Editing a minibinder against an mRNA interferase

The target is an mRNA interferase, a type of enzyme that cuts messenger RNA. Its site combines a long loop near the start of the chain with a patch where strands meet a later helix. The binder is a 77-residue minibinder that faces this site with two helices. All structures and binding effects described here are computed predictions, not measurements.

Target sequence: MSKLLANTYKICPQSFPRQGEIYKVYFSKKGKEIGKIRPALVISNNAQNEYDNQIIVAPLTSEPEEMIKERPFTVLITKNKSNSLEKDSKILLNRVQTIDIKLRLRNYVGYASLEIIKQAQEALKIVFDWE

Starting binder sequence: SIEEGAYDLYHELAFAGAEVMQGRLERIVEENPGLSEEEVERVQRALQRINDRFVRLLDRMMASGALAAVVEEARRQ

Predicted complex (target, then binder):
Amino acid sequence: MSKLLANTYKICPQSFPRQGEIYKVYFSKKGKEIGKIRPALVISNNAQNEYDNQIIVAPLTSEPEEMIKERPFTVLITKNKSNSLEKDSKILLNRVQTIDIKLRLRNYVGYASLEIIKQAQEALKIVFDWE
Amino acid sequence: SIEEGAYDLYHELAFAGAEVMQGRLERIVEENPGLSEEEVERVQRALQRINDRFVRLLDRMMASGALAAVVEEARRQ
Repeated sequence: MSKLLANTYKICPQSFPRQGEIYKVYFSKKGKEIGKIRPALVISNNAQNEYDNQIIVAPLTSEPEEMIKERPFTVLITKNKSNSLEKDSKILLNRVQTIDIKLRLRNYVGYASLEIIKQAQEALKIVFDWE
Repeated sequence: SIEEGAYDLYHELAFAGAEVMQGRLERIVEENPGLSEEEVERVQRALQRINDRFVRLLDRMMASGALAAVVEEARRQ
């Protein structure tokens, strides 16, 4: 099937984005830079994800400068079959953003393991200074 | 753990269901080259509704512990 047909007529595995899923997200950048599509982890709870038009995501990066840093508010995610990532990445819990689903959410990529979700939640406790 | 297995099973089934429906959509389009874009879109929406109902079943099986029970049984064999 052609790439155009595949992009136009895709069946989504979920009717709404679920906590722990990874999607391509269009992130608008200010200034003269073109907006960037990056993978992002859905971190908001599923009640918000189902019933709101906005969700909260944490972006992923594979940039070498970020990959060498060891920070308690980032989480290493190793590419595997479940998450379908192209590269090992870090989830940046200090850069969470609320995004509009219709405007920003793009293709489903895969899902993170429960272990990664738990690590992301621990990182968020650090970001928000919770015990 | 059983919890991790149930979580994995849930997502594997949701993805497999979408793949089955995607395969059906692709076959319908290939077998019916005269369909307009609007007609293909209507078929896609119908298949998406079927998949969404399947996912709702998976949600109930997760909440009830049925998926965890499947994982537990499979690991004993």

At the outset, the binder's first helix runs from target L114 and Y111 to the loop around target P13 and I11. Its second helix meets the same loop and reaches target R18. Each step edits the running best, initially this starting design, and is compared with it.

The first step makes Y7M and A16R in the first helix, and the pair is predicted to bind more loosely than the running best. Binder Y7 lies across target Y111, A112, S113, L114 and I117 and hydrogen-bonds to the A112 backbone. Methionine has neither the ring nor the hydroxyl, and only grazes Y111 and L114. Binder position 16 has no lasting target contact with either side chain. Losing the tyrosine therefore seems the likelier cause, despite a new hydrogen bond from binder H11 to target E21.

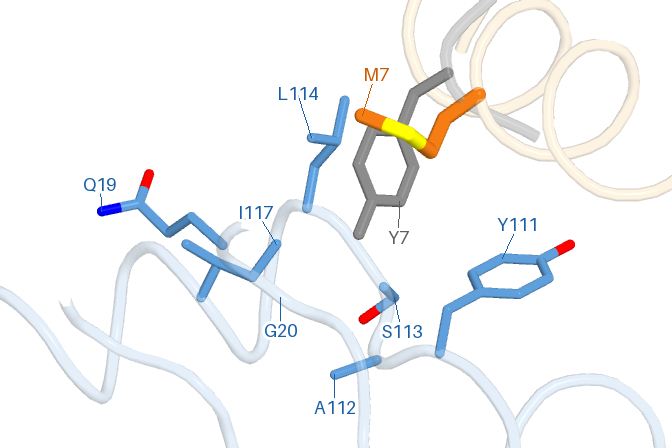
Y7M beside target Y111, A112 and L114, with the old side chain in gray, the new one in orange and target residues in blue. Here and below, any dashes link polar atoms that lie close in one sampled model; the discussion ignores those that don't recur across predictions.

E3R with Y7I yields a binder expected to grip the target less firmly than the running best. Before the edits, binder E3 and Y7 both rest against target L114. The variant cannot be placed reliably, so its contacts are unknown. Isoleucine is greasy but probably too short to cover the tyrosine's patch, although E3R may share the blame.

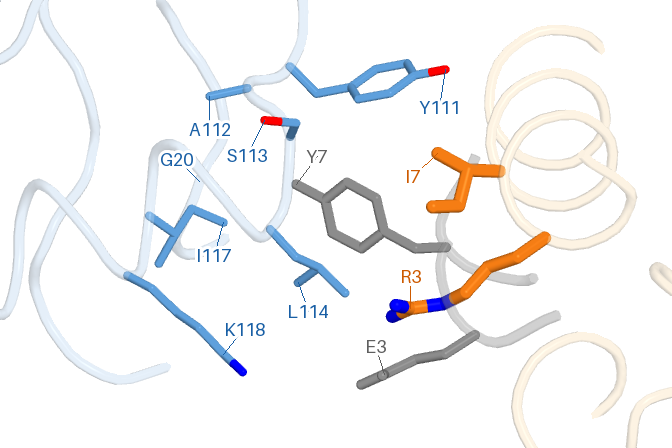
Y7I and E3R near target Y111, A112, L114 and I117.

As the prediction has it, Y7E with D8E is a large loss for binding. Binder D8 only brushes target Y111, whereas Y7 has broad contact, and the variant finds no dependable position. Putting a charge against a largely nonpolar patch is a plausible cause, but this step cannot separate the edits.

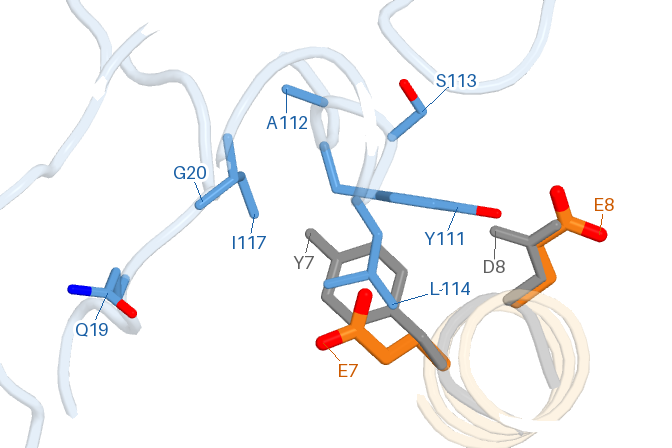
Y7E and D8E, with the variant laid onto the earlier pose, near target Y111, A112 and L114.

Following D59V, in the second helix, the target is predicted to be bound worse than by the running best. Binder D59 forms a salt bridge with target R18, while the uncharged valine hardly reaches it. Binder Y10 now leans on R18, but this apparently does not replace the charge pair.

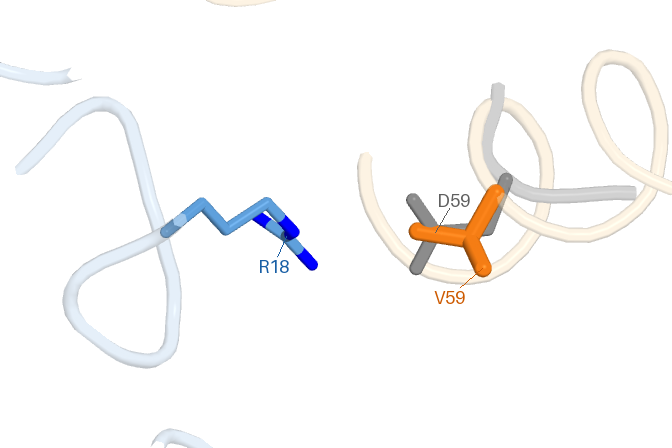
D59V beside target R18.

Next, the Y10R and F15Q variant versus the running best: they are predicted to bind about the same. Binder Y10 hydrogen-bonds to target Q14 and R18. Arginine keeps the bond to Q14 and lies along R18, which may offset bringing two positive charges together. At binder position 15, phenylalanine and glutamine alike just skim target P13 and Y108. The starting design remains the running best.

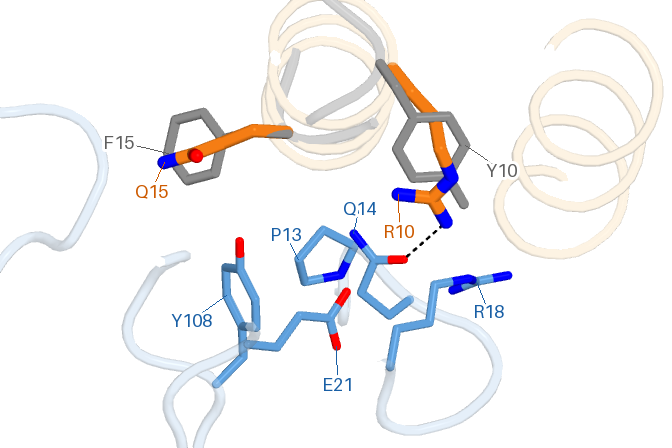
Y10R and F15Q near target P13, Q14, R18 and Y108.

N51Q, in the second helix, comes out in the model as probably tighter than the running best. Binder N51 sits against target I11 and hydrogen-bonds to the backbone of C12. Glutamine, longer by one carbon, keeps the I11 contact and bonds to the backbone of P13 instead. The extra reach may give its amide a better fit to the loop. Binder F15 also settles against target Y108. N51Q is carried forward.

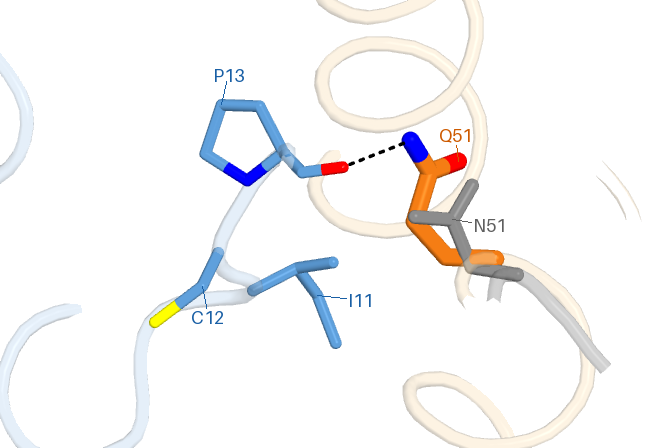
N51Q beside target I11, C12 and P13.

E4Q with F15E yields a binder computed to hold the target more firmly than the running best. Binder E4 touches target L114 but sits near the like charge of target E115. Glutamine removes that repulsion, keeps the contact and adds a hydrogen bond to the L114 backbone. At binder position 15, glutamate stays against target Y108, hydrogen-bonds to it and also reaches Y111.

Elsewhere, binder D8 gains a hydrogen bond to target Y111, binder H11 to target E21, and binder Q22 to the backbone of target Y9, while binder Y7 loses touch with target I117. The richer polar network may explain the gain, but neither edit can take the credit alone. Both are carried forward.

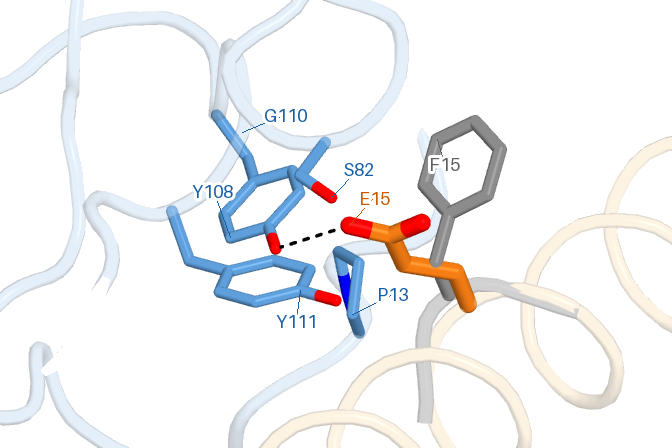
F15E near target P13, Y108 and Y111.

On the computed evidence, D8P is a large loss for binding. Binder D8 hydrogen-bonds to target Y111, and with proline there the model settles on no clear arrangement. Proline cannot make that bond, and it lacks the backbone hydrogen that a helix needs. It probably also distorts the first helix right beside binder Y7.

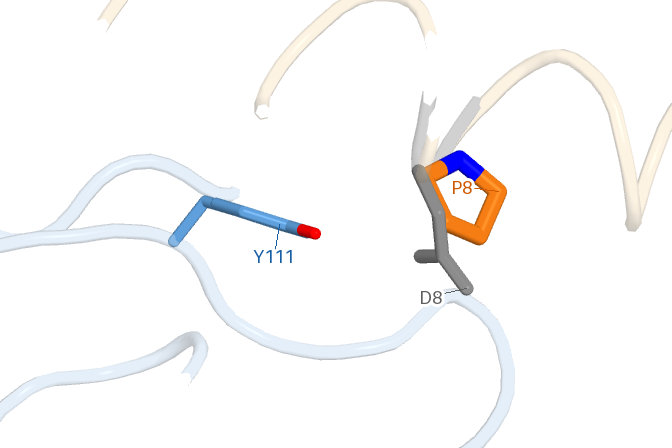
D8P, with the variant laid onto the earlier pose, beside target Y111.

After Y10N, the target is expected to be bound far worse than by the running best. Binder Y10 rests on target Q14 and hydrogen-bonds to both Q14 and R18, whereas the variant has no trustworthy placement. Asparagine can form hydrogen bonds but is much shorter. Since the long arginine is tolerated in the earlier paired step, reach seems to matter more here than the ring.

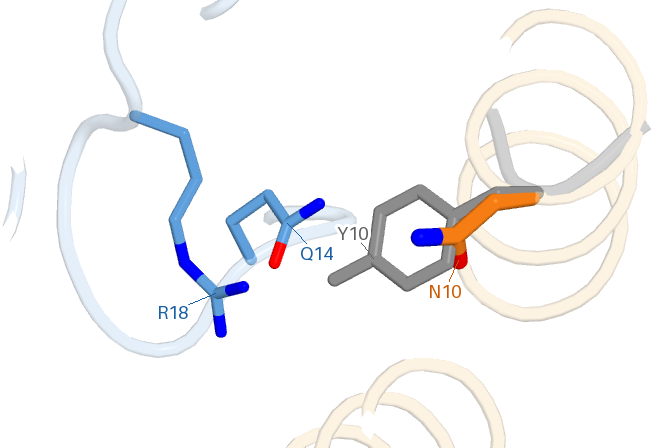
Y10N, with the variant laid onto the earlier pose, near target Q14 and R18.

So, the E3W and E15R variant versus the running best: predicted binding is about equal. Binder E3 rests on target L114, which the bulky tryptophan only skims. At binder position 15, arginine leaves target Y108 and Y111 to lie against S82 and bond to the backbones of K81 and S82. Binder Q4, D8 and H11 lose their hydrogen bonds, while binder Y7 regains target I117 and binder E12 meets target Y111. The gains and losses may cancel, and neither edit is kept.

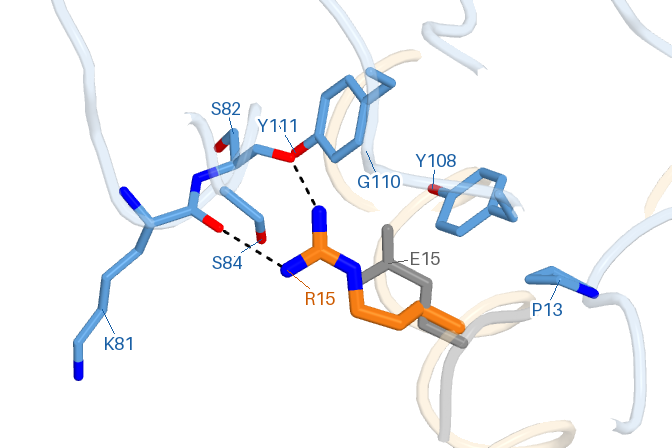
E15R near target K81, S82, Y108 and Y111.

E15L with V29W, in the middle and far along the first helix, is modelled as probably indistinguishable from the running best. Leucine gives up the hydrogen bond to target Y108 and the contact with Y111, but nestles against P13 and Y108. Tryptophan trades the valine's contact with target Y9 for M1, S2 and L5, and binder H11 loses its bond to target E21. New nonpolar contact may make up for the lost bonds. The running best stands.

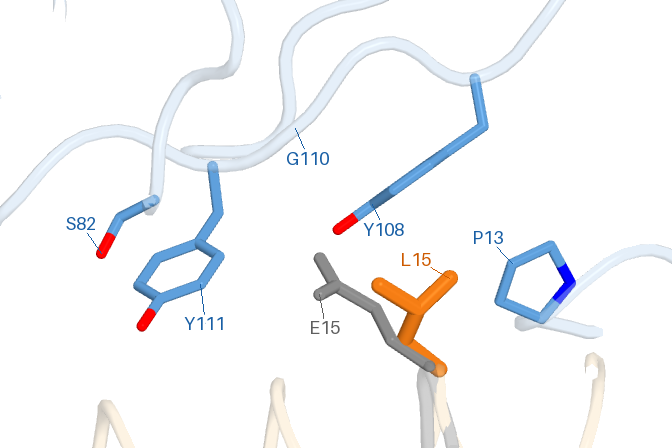
E15L near target P13, Y108 and Y111.

Y7E alone yields a binder predicted to grip far less firmly than the running best. The tyrosine covers target Y111, S113 and L114 and bonds to the A112 backbone, while the glutamate variant cannot be positioned with any certainty. This isolates position 7. Together with the methionine and isoleucine variants, it suggests that the patch needs a broad ring tipped with a hydrogen-bond donor.

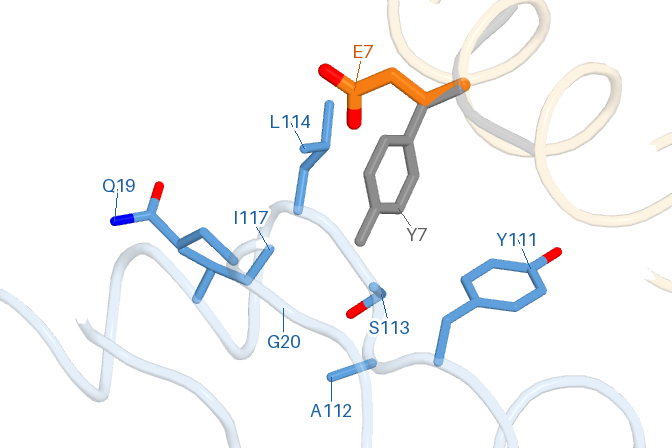
Y7E, with the variant laid onto the earlier pose, near target Y111, A112, S113 and L114.

As I read the prediction, E3V is close to a non-event for binding. Valine makes only glancing contact with target L114, where the glutamate rests more fully, and binder Q22 loses its bond to the backbone of target Y9. Position 3, at the tip of the helix, seems to contribute little. The edit is not kept.

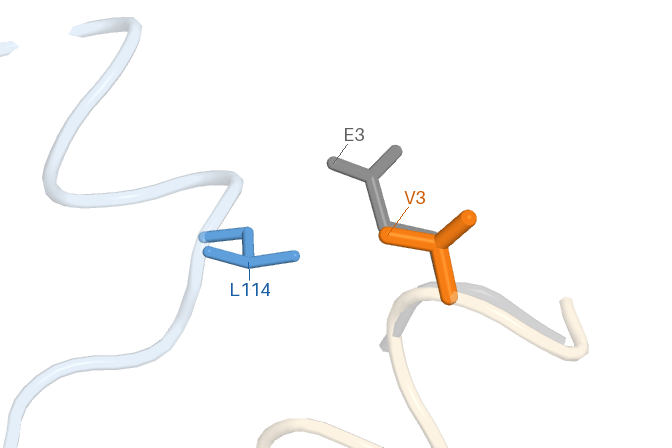
E3V beside target L114.

Following E12R and E15D, modelled binding is worse than with the running best. Binder position 12 just brushes target Y111 before and after. At position 15, the shorter aspartate keeps its contact and hydrogen bond with target Y108 but no longer reaches Y111. Binder H11 loses its bond to target E21, and binder Y7 regains target I117. Shorter reach or the reversed charge at position 12 could be responsible, but similar contact losses are tolerated in earlier steps, so the contacts do not settle it.

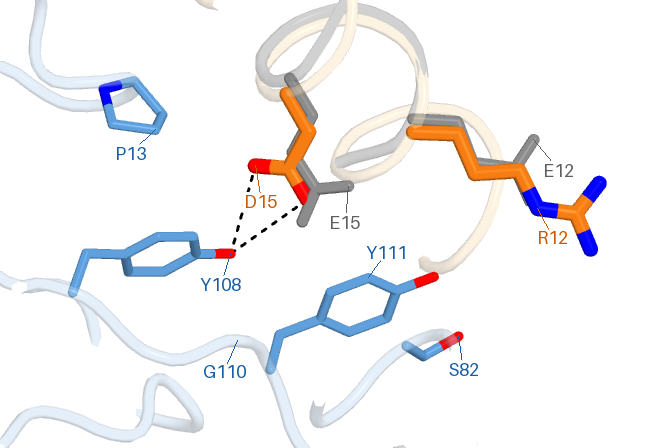
E15D and E12R near target P13, Y108 and Y111.

Then the A18V variant versus the running best: the variant is predicted to bind much more weakly. Binder A18 sits directly against target P13, and with valine no convincing complex emerges. The likely reason is crowding, as the space seems to fit a methyl group but not a branched side chain.

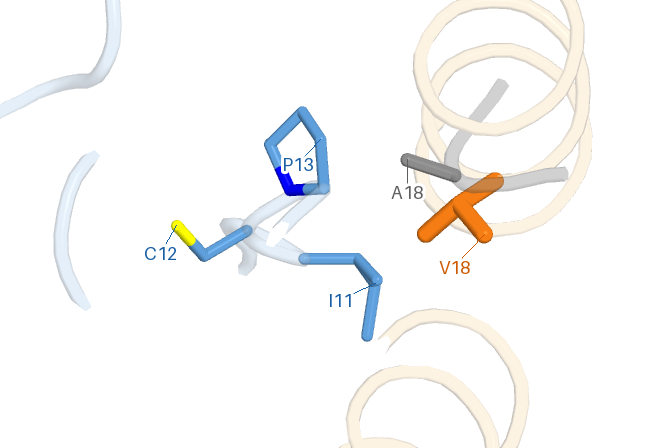
A18V, with the variant laid onto the earlier pose, near target I11, C12 and P13.

V55I, in the second helix, is computed to be probably tighter than the running best. Binder V55 falls just short of solid contact with target P13, Q14 and R18. Isoleucine adds one carbon and fits against the P13 ring, while binder D8 draws closer to target Y111. The extra bulk appears to fill a gap here, unlike at position 18. V55I is kept.

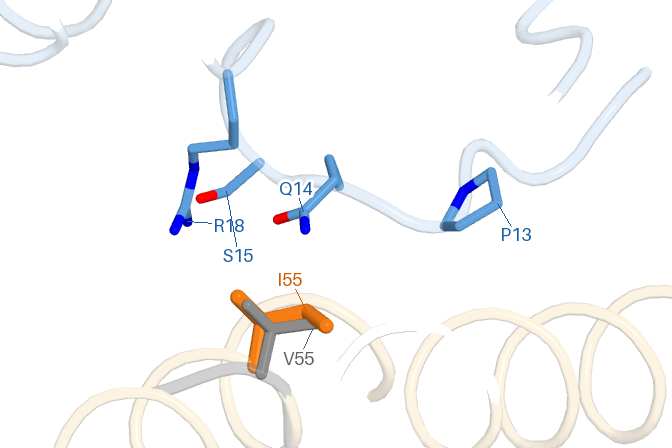
V55I near target P13, Q14 and R18.

The overall best design carries E4Q, F15E, N51Q and V55I. It is predicted to bind far better than the start, and its interface is modelled with confidence.

Final binder sequence: SIEQGAYDLYHELAEAGAEVMQGRLERIVEENPGLSEEEVERVQRALQRIQDRFIRLLDRMMASGALAAVVEEARRQ

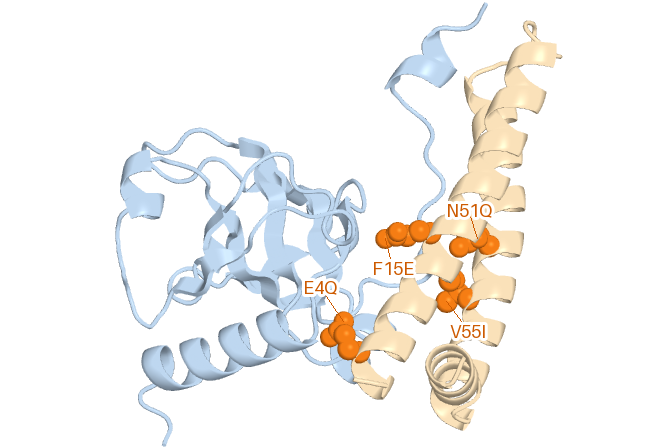
The final complex, with the target in pale blue, the binder in pale orange and the side chains that differ from the start as orange spheres.

For this target, the predictions favor tyrosine at binder position 7, covering target Y111 to L114, and a long hydrogen-bonding side chain at position 10, reaching target Q14. They favor an acid at binder position 59 to pair with target R18. Around target P13, they favor a small alanine at binder position 18, isoleucine at 55 and glutamine at 51. Binder M21, Q22, Q44 and Q48 also hold the loop around target I11, although no step tests them.

Neutral glutamine at binder position 4, near target E115, and glutamate at 15, beside target Y108, are favored as a pair. Position 15 also accepts other long side chains in paired edits, and position 3 appears forgiving. The predictions argue against losing the ring at 7, proline at 8, a short side chain at 10, added bulk at 18 and removing the charge at 59.